Engineer: An arginine sits amid the aromatic residues of this site on the target, an FeS cluster biogenesis domain-containing protein from Bacillaceae.

The target reads: MKLEISQEAAQWYKEELELQANQSLRLFVRYGGVGGLQPGFSLAVKPEQPKEPLTQTSKEEITFYIEEEDSWYFDGHDLTVKYDASLDEPSFDYNETA

The starting nanobody reads: QVKLEESGGGLVQAGGSLRLSCAASGSSVTYLKAGWFRQAPGKEREFVADIFYSDDSTYYADSVKGRFTIYRDNYKNTVYLQMNSLKPEDTAVYYCNAESETINVSYWGQGTQVTVSS

This is the structural model for those sequences.
């Protein structure tokens, strides 16, 4: 699977969580929430050091990553993290892997 | 932007009690849940308890069931952890966690030390 994040979304997380350069931000699967790919689950983000990353990307000097243990959630999809200017917040786009 | 501030930690003898508080301030967000994690030196952070905002349902780690109670105050935007019958094994830094429902962010406090002496 591929993880992409827009500069605007990365900047938003950096400011919201007051992250410093070279910190890592994990996208992880949680129970509940809205807008998830699979019923009953959604993604959330938290500052955390990588252990066994499945995929990662760097933007705004922050490393964004997904752990191998969460790979089951994506089920043949890639993730693009975009910025929604109308809501002033990031959004998650799940796209089938070509 | 949301800030979480823990308080109520300290030194207590085994069998004693403490109440931790976690106050949320800053931006108004809709929360999915809030809770507590703890980390002892040399160990990974572990789940202690959480509470869901929709129905106040609660969940506990097996190691604390019957001794710890999580609850929240609807008016003060504060989550509490009542810790009774404390054991030396409960010694750790306790972290407040709150998760937004819609903006997909997990917020964390800086932690408060709990030390239980035998």
């Amino acid at each position: 699977m591929k993880l992409e994040i827009s500069q605007e979304a990365a900047q938003w997380y950096k400011e919201e969580l007051e992250l410093q350069a070279n910190q890592s931000l994990r996208l992880f699967v949680r129970y509940g929430g809205v807008g998830g790919l699979q019923p009953g689950f959604s993604l959330a983000v938290k500052p955390e050091q990588p252990k066994e990353p499945l995929t990662q990307t760097s933007k705004e000097e922050i490393t964004f990553y997904i752990e191998e243990e969460d790979s089951w959630y994506f089920d043949g999809h890639d993730l693009t993290v975009k910025y929604d200017a109308s809501l002033d917040e990031p959004s998650f786009d799940y796209n089938e892997t070509a | 932007q949301v800030k979480l501030e823990e308080s109520g930690g300290g030194l207590v003898q085994a069998g004693g009690s403490l109440r931790l508080s976690c106050a949320a301030s800053g931006s108004s967000v809709t929360y999915l849940k809030a809770g507590w994690f703890r980390q002892a030196p040399g160990k990974e952070r572990e789940f202690v308890a959480d509470i869901f905002y929709s129905d106040d349902s609660t969940y506990y780690a097996d190691s604390v069931k019957g001794r710890f109670t999580i609850y929240r105050d609807n008016y003060k935007n504060t989550v509490y952890l009542q810790m009774n019958s404390l054991k030396p094994e409960d010694t750790a830094v306790y972290y407040c966690n709150a998760e937004s429902e819609t903006i997909n962010v997990s917020y964390w406090g800086q932690g408060t030390q709990v030390t239980v002496s035998s």

Numbering each chain sequentially, how do they meet?

Analyst: Every structure and outcome here is computed, with no measured affinity behind it. The binder's CDR3 pairs with a target strand, Asn104 and Ser106 making backbone hydrogen bonds to target Val45. Binder Glu99 forms a salt bridge with that arginine, Arg30. Each design modifies the template, meaning the best design so far.

Engineer: Categorise the binder mutation Ser100→Gly.

Analyst: Affinity-enhancing, by prediction. This CDR3 position keeps its backbone hydrogen bond to target Arg30. Binder Asn104 switches a hydrogen bond from target Arg30 to Tyr13 and gains contact with Ala44, while binder Tyr107 leaves target Leu17. Glycine's flexibility may let the loop settle better. This becomes the template.

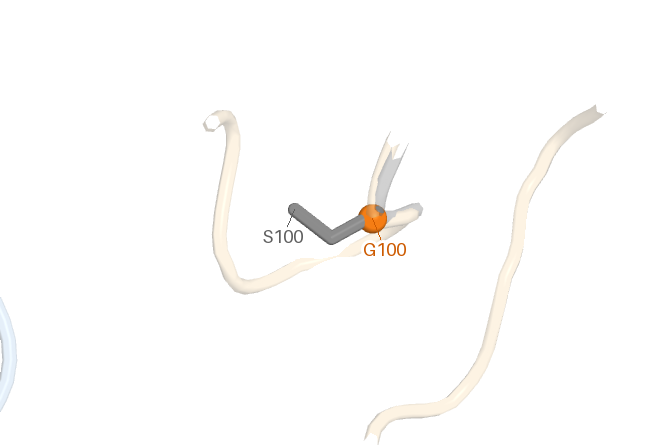
Ser100→Gly, old side chain gray and new orange, with no target residue (blue in close-ups) near enough to draw. Each close-up shows one of several predicted models, with close polar atoms joined by dashes; the description keeps to bonds found in a majority of the models.

Engineer: Rate Ser106→Glu with Tyr107→Phe.

Analyst: Very harmful, the prediction says. In the template, Ser106 rests against target Phe28 and Tyr107 hydrogen-bonds to target Glu16. The variant has no reliable pose, and this pair cannot separate the added charge from the lost tyrosine hydroxyl.

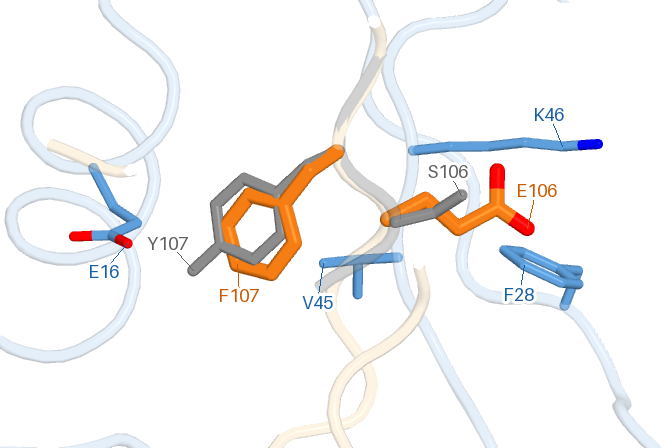
Ser106→Glu and Tyr107→Phe laid onto the template's pose, beside target Glu16, Phe28 and Lys46.

Engineer: Does Asn104→Trp with Val105→Leu favour or disfavour binding?

Analyst: It strongly disfavours predicted binding. Asn104 normally hydrogen-bonds to target Tyr13 and the Leu43 backbone, while Val105 nestles among target Trp12, Tyr13, Leu17 and Val45. No convincing complex emerges, perhaps because of the added bulk.

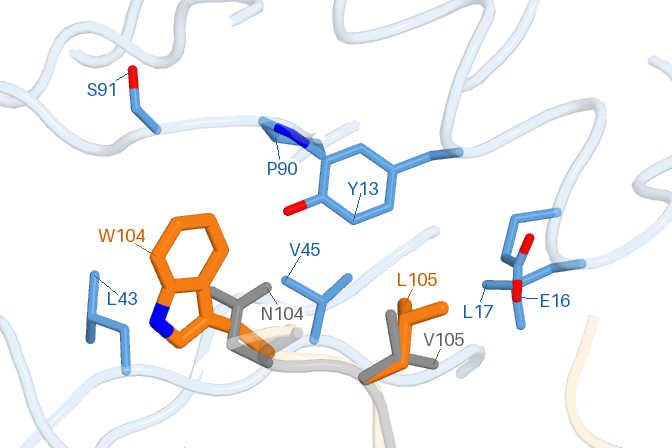
Asn104→Trp and Val105→Leu, with target Tyr13, Leu17, Leu43 and Val45.

Engineer: Categorise Leu32→Ile with Ser106→Phe.

Analyst: Sharply affinity-reducing, as modelled. Leu32, in CDR1, originally lies against target Arg30, Gly32 and Gly33. With its branching altered and a ring at binder position 106, placement becomes uncertain, and either mutation could be responsible.

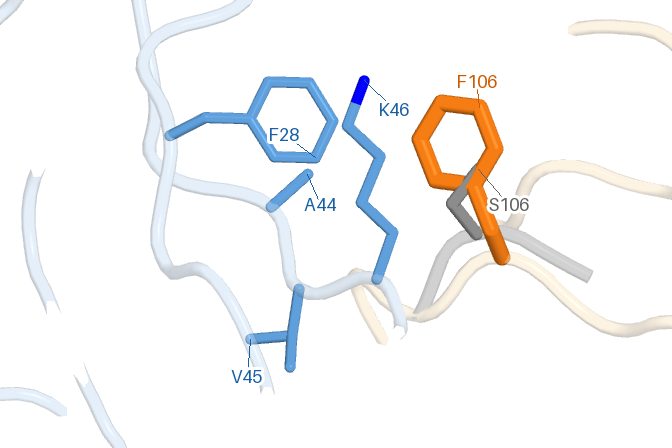
Ser106→Phe, with target Phe28, Ala44, Val45 and Lys46.

Engineer: Rate Ser106→Ile alone.

Analyst: Very harmful to expected binding. Isoleucine keeps serine's backbone pairing with target Val45 and its contact with Phe28, and also reaches Ala44. Those contacts don't explain the drop, though the position may prefer something small or polar.

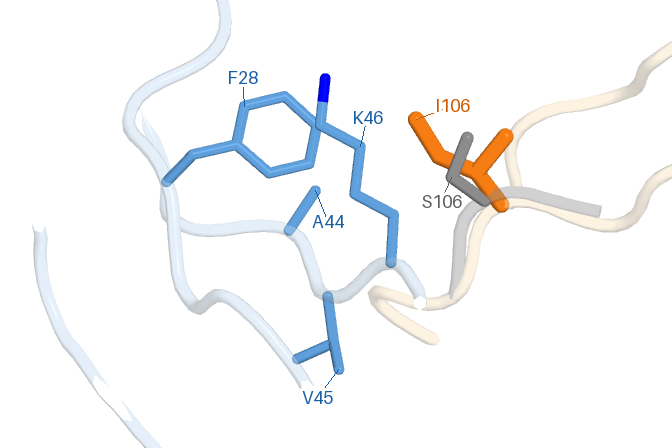
Ser106→Ile, with target Phe28, Ala44, Val45 and Lys46.

Engineer: Comment on Tyr107→Arg.

Analyst: It heavily disfavours binding in the prediction. Tyrosine both leans on and hydrogen-bonds to Glu16 in the target's helix. Arginine could in principle pair with that acid, but no dependable pose results, suggesting that opposite charge is not enough.

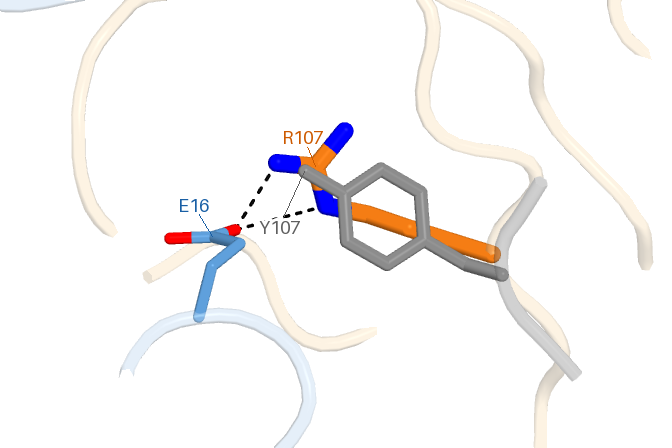
Tyr107→Arg, with target Glu16.

Engineer: Categorise Val105→Leu by itself.

Analyst: Predicted to be strongly affinity-reducing. Leucine keeps valine's hydrophobic partners and adds target Glu16. Elsewhere, binder Glu44 gains a salt bridge to target Lys51, binder Ser106 meets target Lys46, and binder Leu32 loses target Gly32. The longer side chain may push the nanobody out of its best fit.

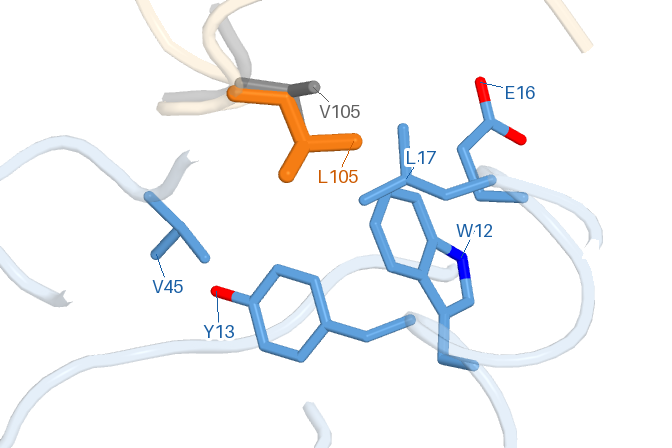
Val105→Leu, with target Trp12, Tyr13, Glu16, Leu17 and Val45.

Engineer: Rate Ser106→Phe with Tyr107→Leu.

Analyst: Most likely very harmful, as computed. A large ring replaces the serine beside target Phe28, and leucine cannot supply tyrosine's hydrogen bond to target Glu16. Without a trustworthy pose, both remain possible causes.

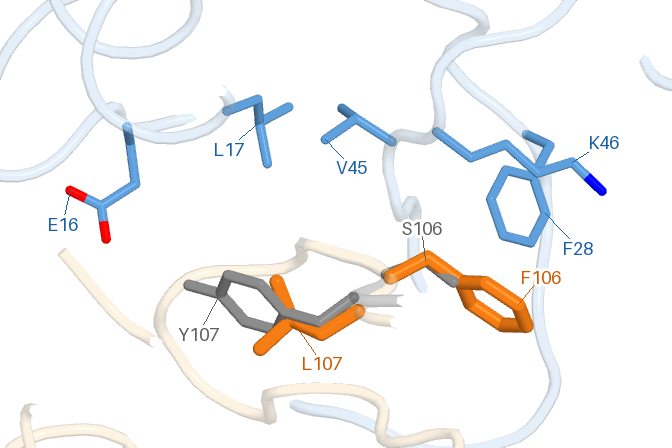
Ser106→Phe and Tyr107→Leu, with target Glu16, Leu17 and Phe28.

Engineer: Does Tyr107→Phe alone favour or disfavour binding?

Analyst: It greatly disfavours modelled binding. Only the hydroxyl is removed, yet the binder can no longer be placed reliably. That points to the hydrogen bond with target Glu16 as important.

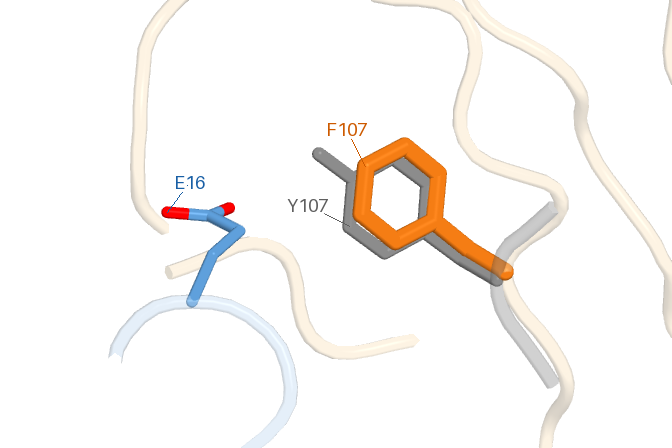
Tyr107→Phe, with target Glu16.

Engineer: Categorise Glu99→Asp with Asn104→Tyr.

Analyst: Severely affinity-reducing, by prediction. The shorter aspartate hardly reaches target Arg30, losing the salt bridge. Tyrosine retains the contacts with target Val45 and Phe92, but trades hydrogen bonds to Tyr13 and Leu43 for one to the Val34 backbone, and leaves Ala44. Either set of losses could matter.

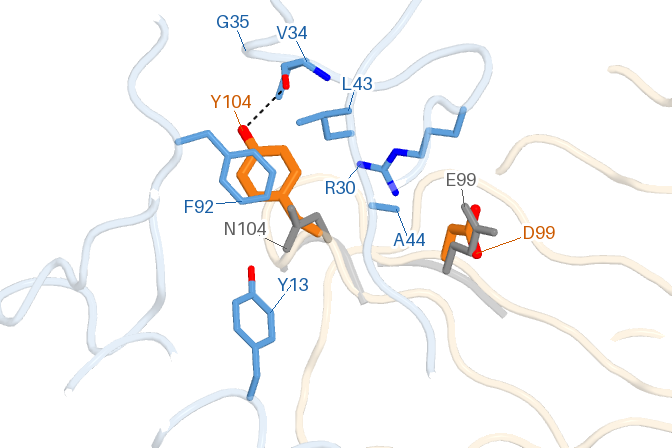
Glu99→Asp and Asn104→Tyr, with target Tyr13, Arg30, Val34 and Phe92.

Engineer: Rate Tyr107→Ala.

Analyst: Expected to be very harmful. Alanine removes both the ring and the hydroxyl that meet target Glu16, and no clear pose remains. This fits a need for the whole tyrosine.

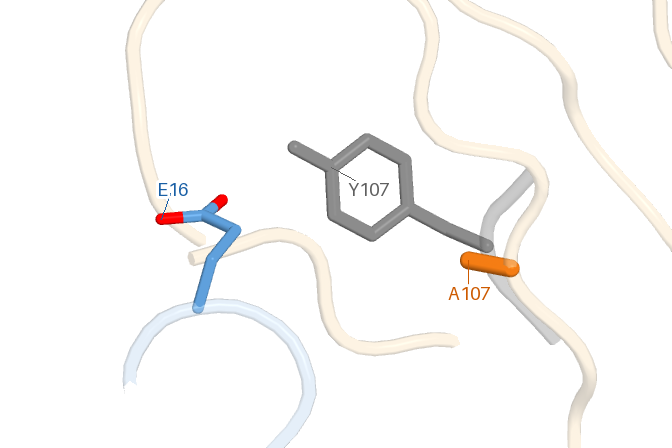
Tyr107→Ala, with target Glu16.

Engineer: Comment on Leu32→His.

Analyst: It strongly disfavours computed binding. Histidine stays against target Arg30 and Gly32, loses Gly33 and hydrogen-bonds to the Tyr31 backbone. Binder Asn104 and Tyr107 gain contact with target Leu43 and Leu17 respectively, but Asn104 loses its bond to target Tyr13. That loss, or partly burying a polar ring, may outweigh the gains.

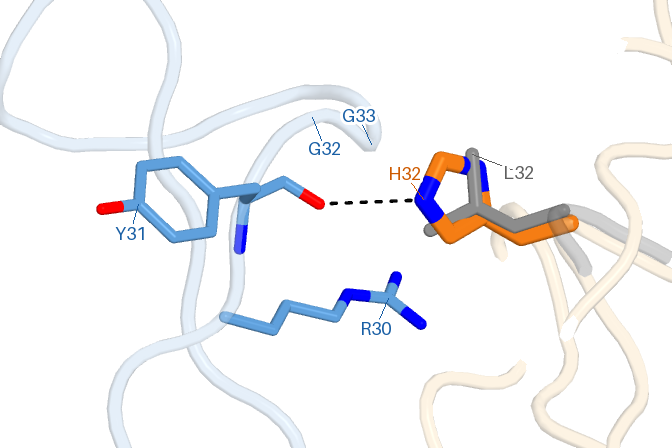
Leu32→His, with target Arg30, Tyr31, Gly32 and Gly33.

Engineer: Categorise Ser54→Phe with Asn104→Tyr.

Analyst: Greatly affinity-reducing, as modelled. Ser54, in CDR2, has no consistent target contact, whereas Asn104 bonds to target Tyr13 and Leu43. Losing asparagine is a plausible cause, but the pose is unresolved and neither mutation is isolated.

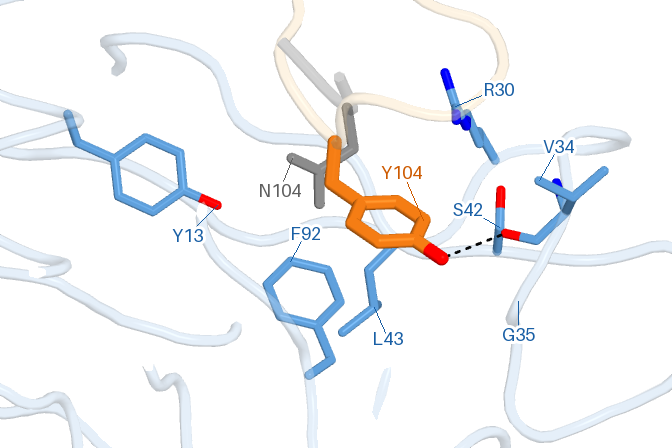
Asn104→Tyr, with target Tyr13, Val34, Leu43 and Phe92.

Engineer: Rate Val105→Ile with Ser106→Glu.

Analyst: Very harmful to predicted binding. Isoleucine enlarges the residue in the target's hydrophobic patch, and glutamate brings charge beside target Phe28. Either might disturb the strand pairing, but there is no reliable structure to show it.

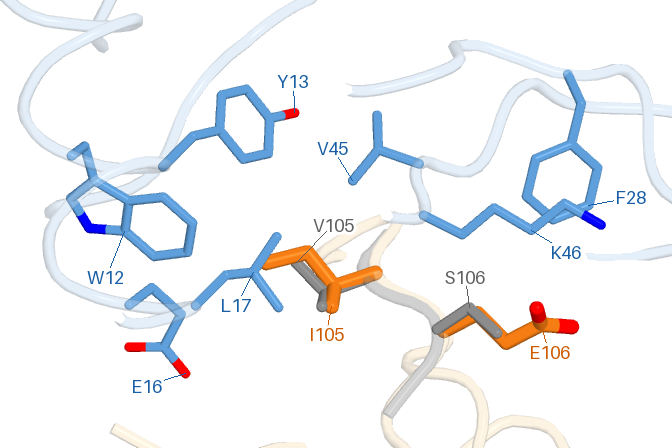
Val105→Ile and Ser106→Glu, with target Trp12, Tyr13, Phe28 and Val45.

Engineer: Does Glu99→Trp with Glu101→Asp favour or disfavour binding?

Analyst: It is expected to disfavour binding heavily. Tryptophan cannot form the salt bridge to target Arg30. Aspartate shortens Glu101, which touches target Val34 and bonds to Arg30 through its own backbone. The new contacts cannot be assigned with confidence.

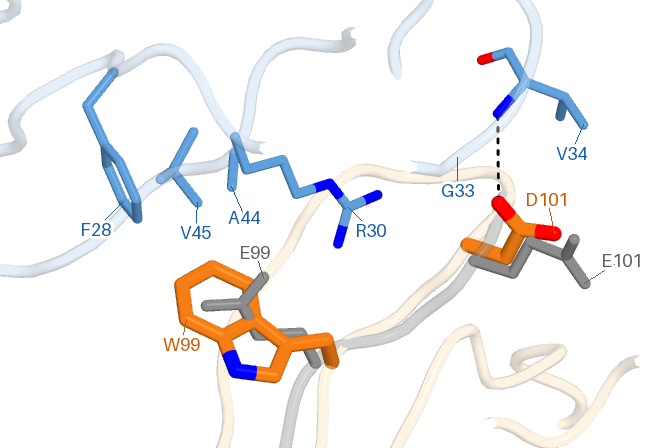
Glu99→Trp and Glu101→Asp, with target Phe28, Arg30 and Val34.

Engineer: Categorise Val105→Leu with Ser106→His.

Analyst: Sharply affinity-reducing, as computed. Both side chains grow where CDR3 runs alongside target Val45, and no settled pose appears. Leucine alone already fares badly, so histidine's share is unknown.

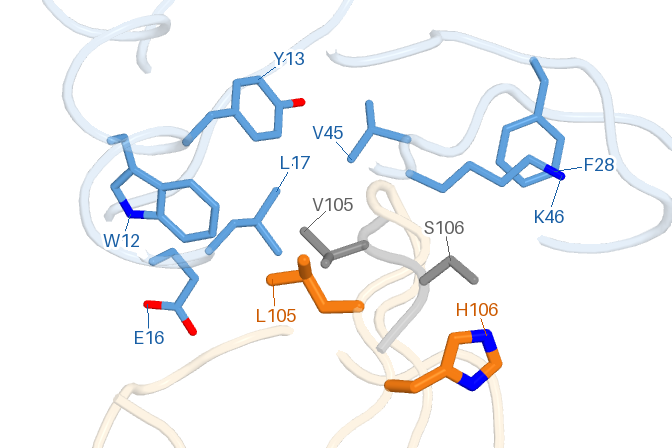
Val105→Leu and Ser106→His, with target Trp12, Leu17, Phe28 and Val45.

Engineer: Rate Asn104→Glu with Tyr107→Gly.

Analyst: Very harmful, going by the prediction. Glutamate puts charge where a neutral amide bonds to target Tyr13 and Leu43, and glycine removes the side chain meeting target Glu16. Both could contribute, though the binder's placement is too uncertain to tell.

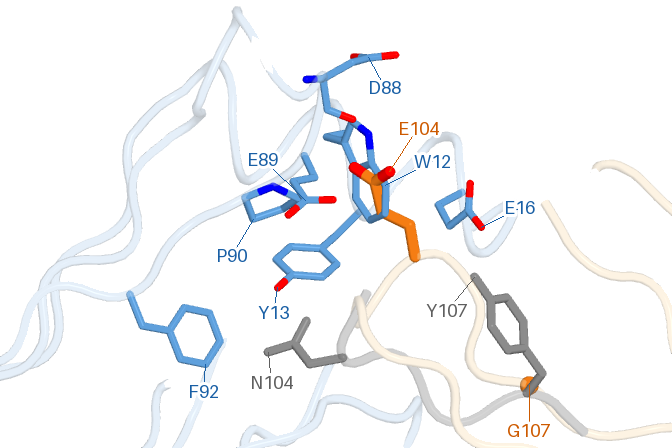
Asn104→Glu and Tyr107→Gly laid onto the template's pose, beside target Tyr13, Glu16, Glu89 and Phe92.

Engineer: Comment on Phe52→Trp with Thr102→Arg.

Analyst: It favours predicted binding. In CDR2, tryptophan rests on target Tyr31 as phenylalanine does. In CDR3, arginine keeps threonine's contact with target Val34 and adds a salt bridge to target Glu89. The charge pair, the broader ring or both may help. Both mutations enter the template.

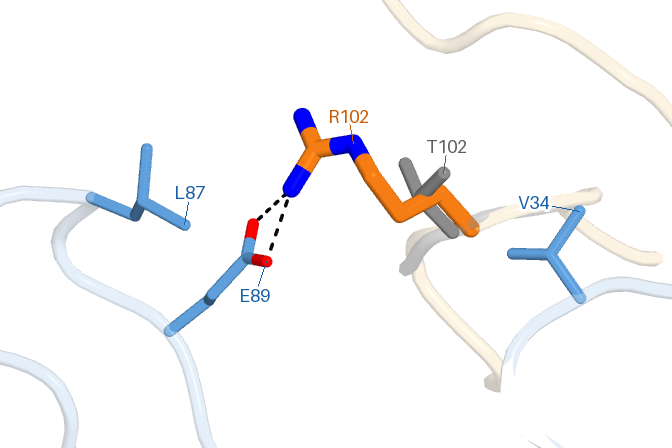
Thr102→Arg, with target Val34, Leu87 and Glu89.

Engineer: Which design is best overall?

Analyst: The one carrying Phe52→Trp, Ser100→Gly and Thr102→Arg. It has a confidently modelled interface and is predicted to be far better than the start.

Its sequence is: QVKLEESGGGLVQAGGSLRLSCAASGSSVTYLKAGWFRQAPGKEREFVADIWYSDDSTYYADSVKGRFTIYRDNYKNTVYLQMNSLKPEDTAVYYCNAEGERINVSYWGQGTQVTVSS

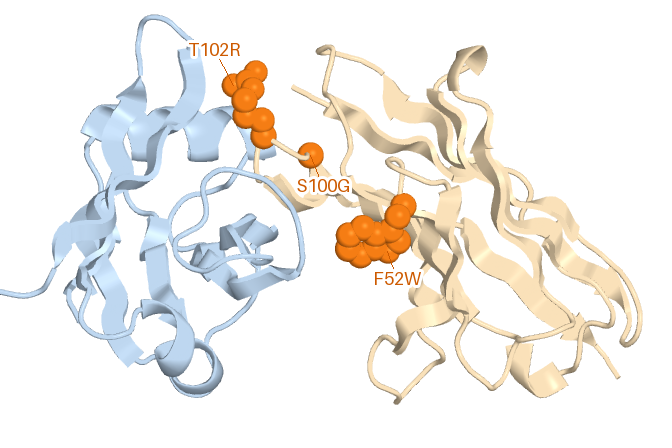
The whole final complex, target pale blue and binder pale orange, with side chains changed from the start as orange spheres.

Engineer: What does this target want from a binder?

Analyst: The predictions favour a CDR3 paired with the backbone of target Val45. Along it, they prefer Asn104's amide towards target Tyr13 and Leu43, compact Val105 in the hydrophobic patch, small Ser106 beside target Phe28, and Tyr107's hydroxyl on target Glu16.

Around target Arg30, they favour the binder's long, acidic Glu99, flexible Gly100 and nonpolar Leu32. Aromatic Trp52 against target Tyr31 and positive Arg102 near target Glu89 are supported as a pair.

Single mutations argue against enlarging binder positions 105 or 106, replacing Tyr107, or putting histidine at 32. The case for keeping Glu99 and Asn104 rests on combined mutations and is less certain. Extra contacts alone are a poor guide to predicted binding here.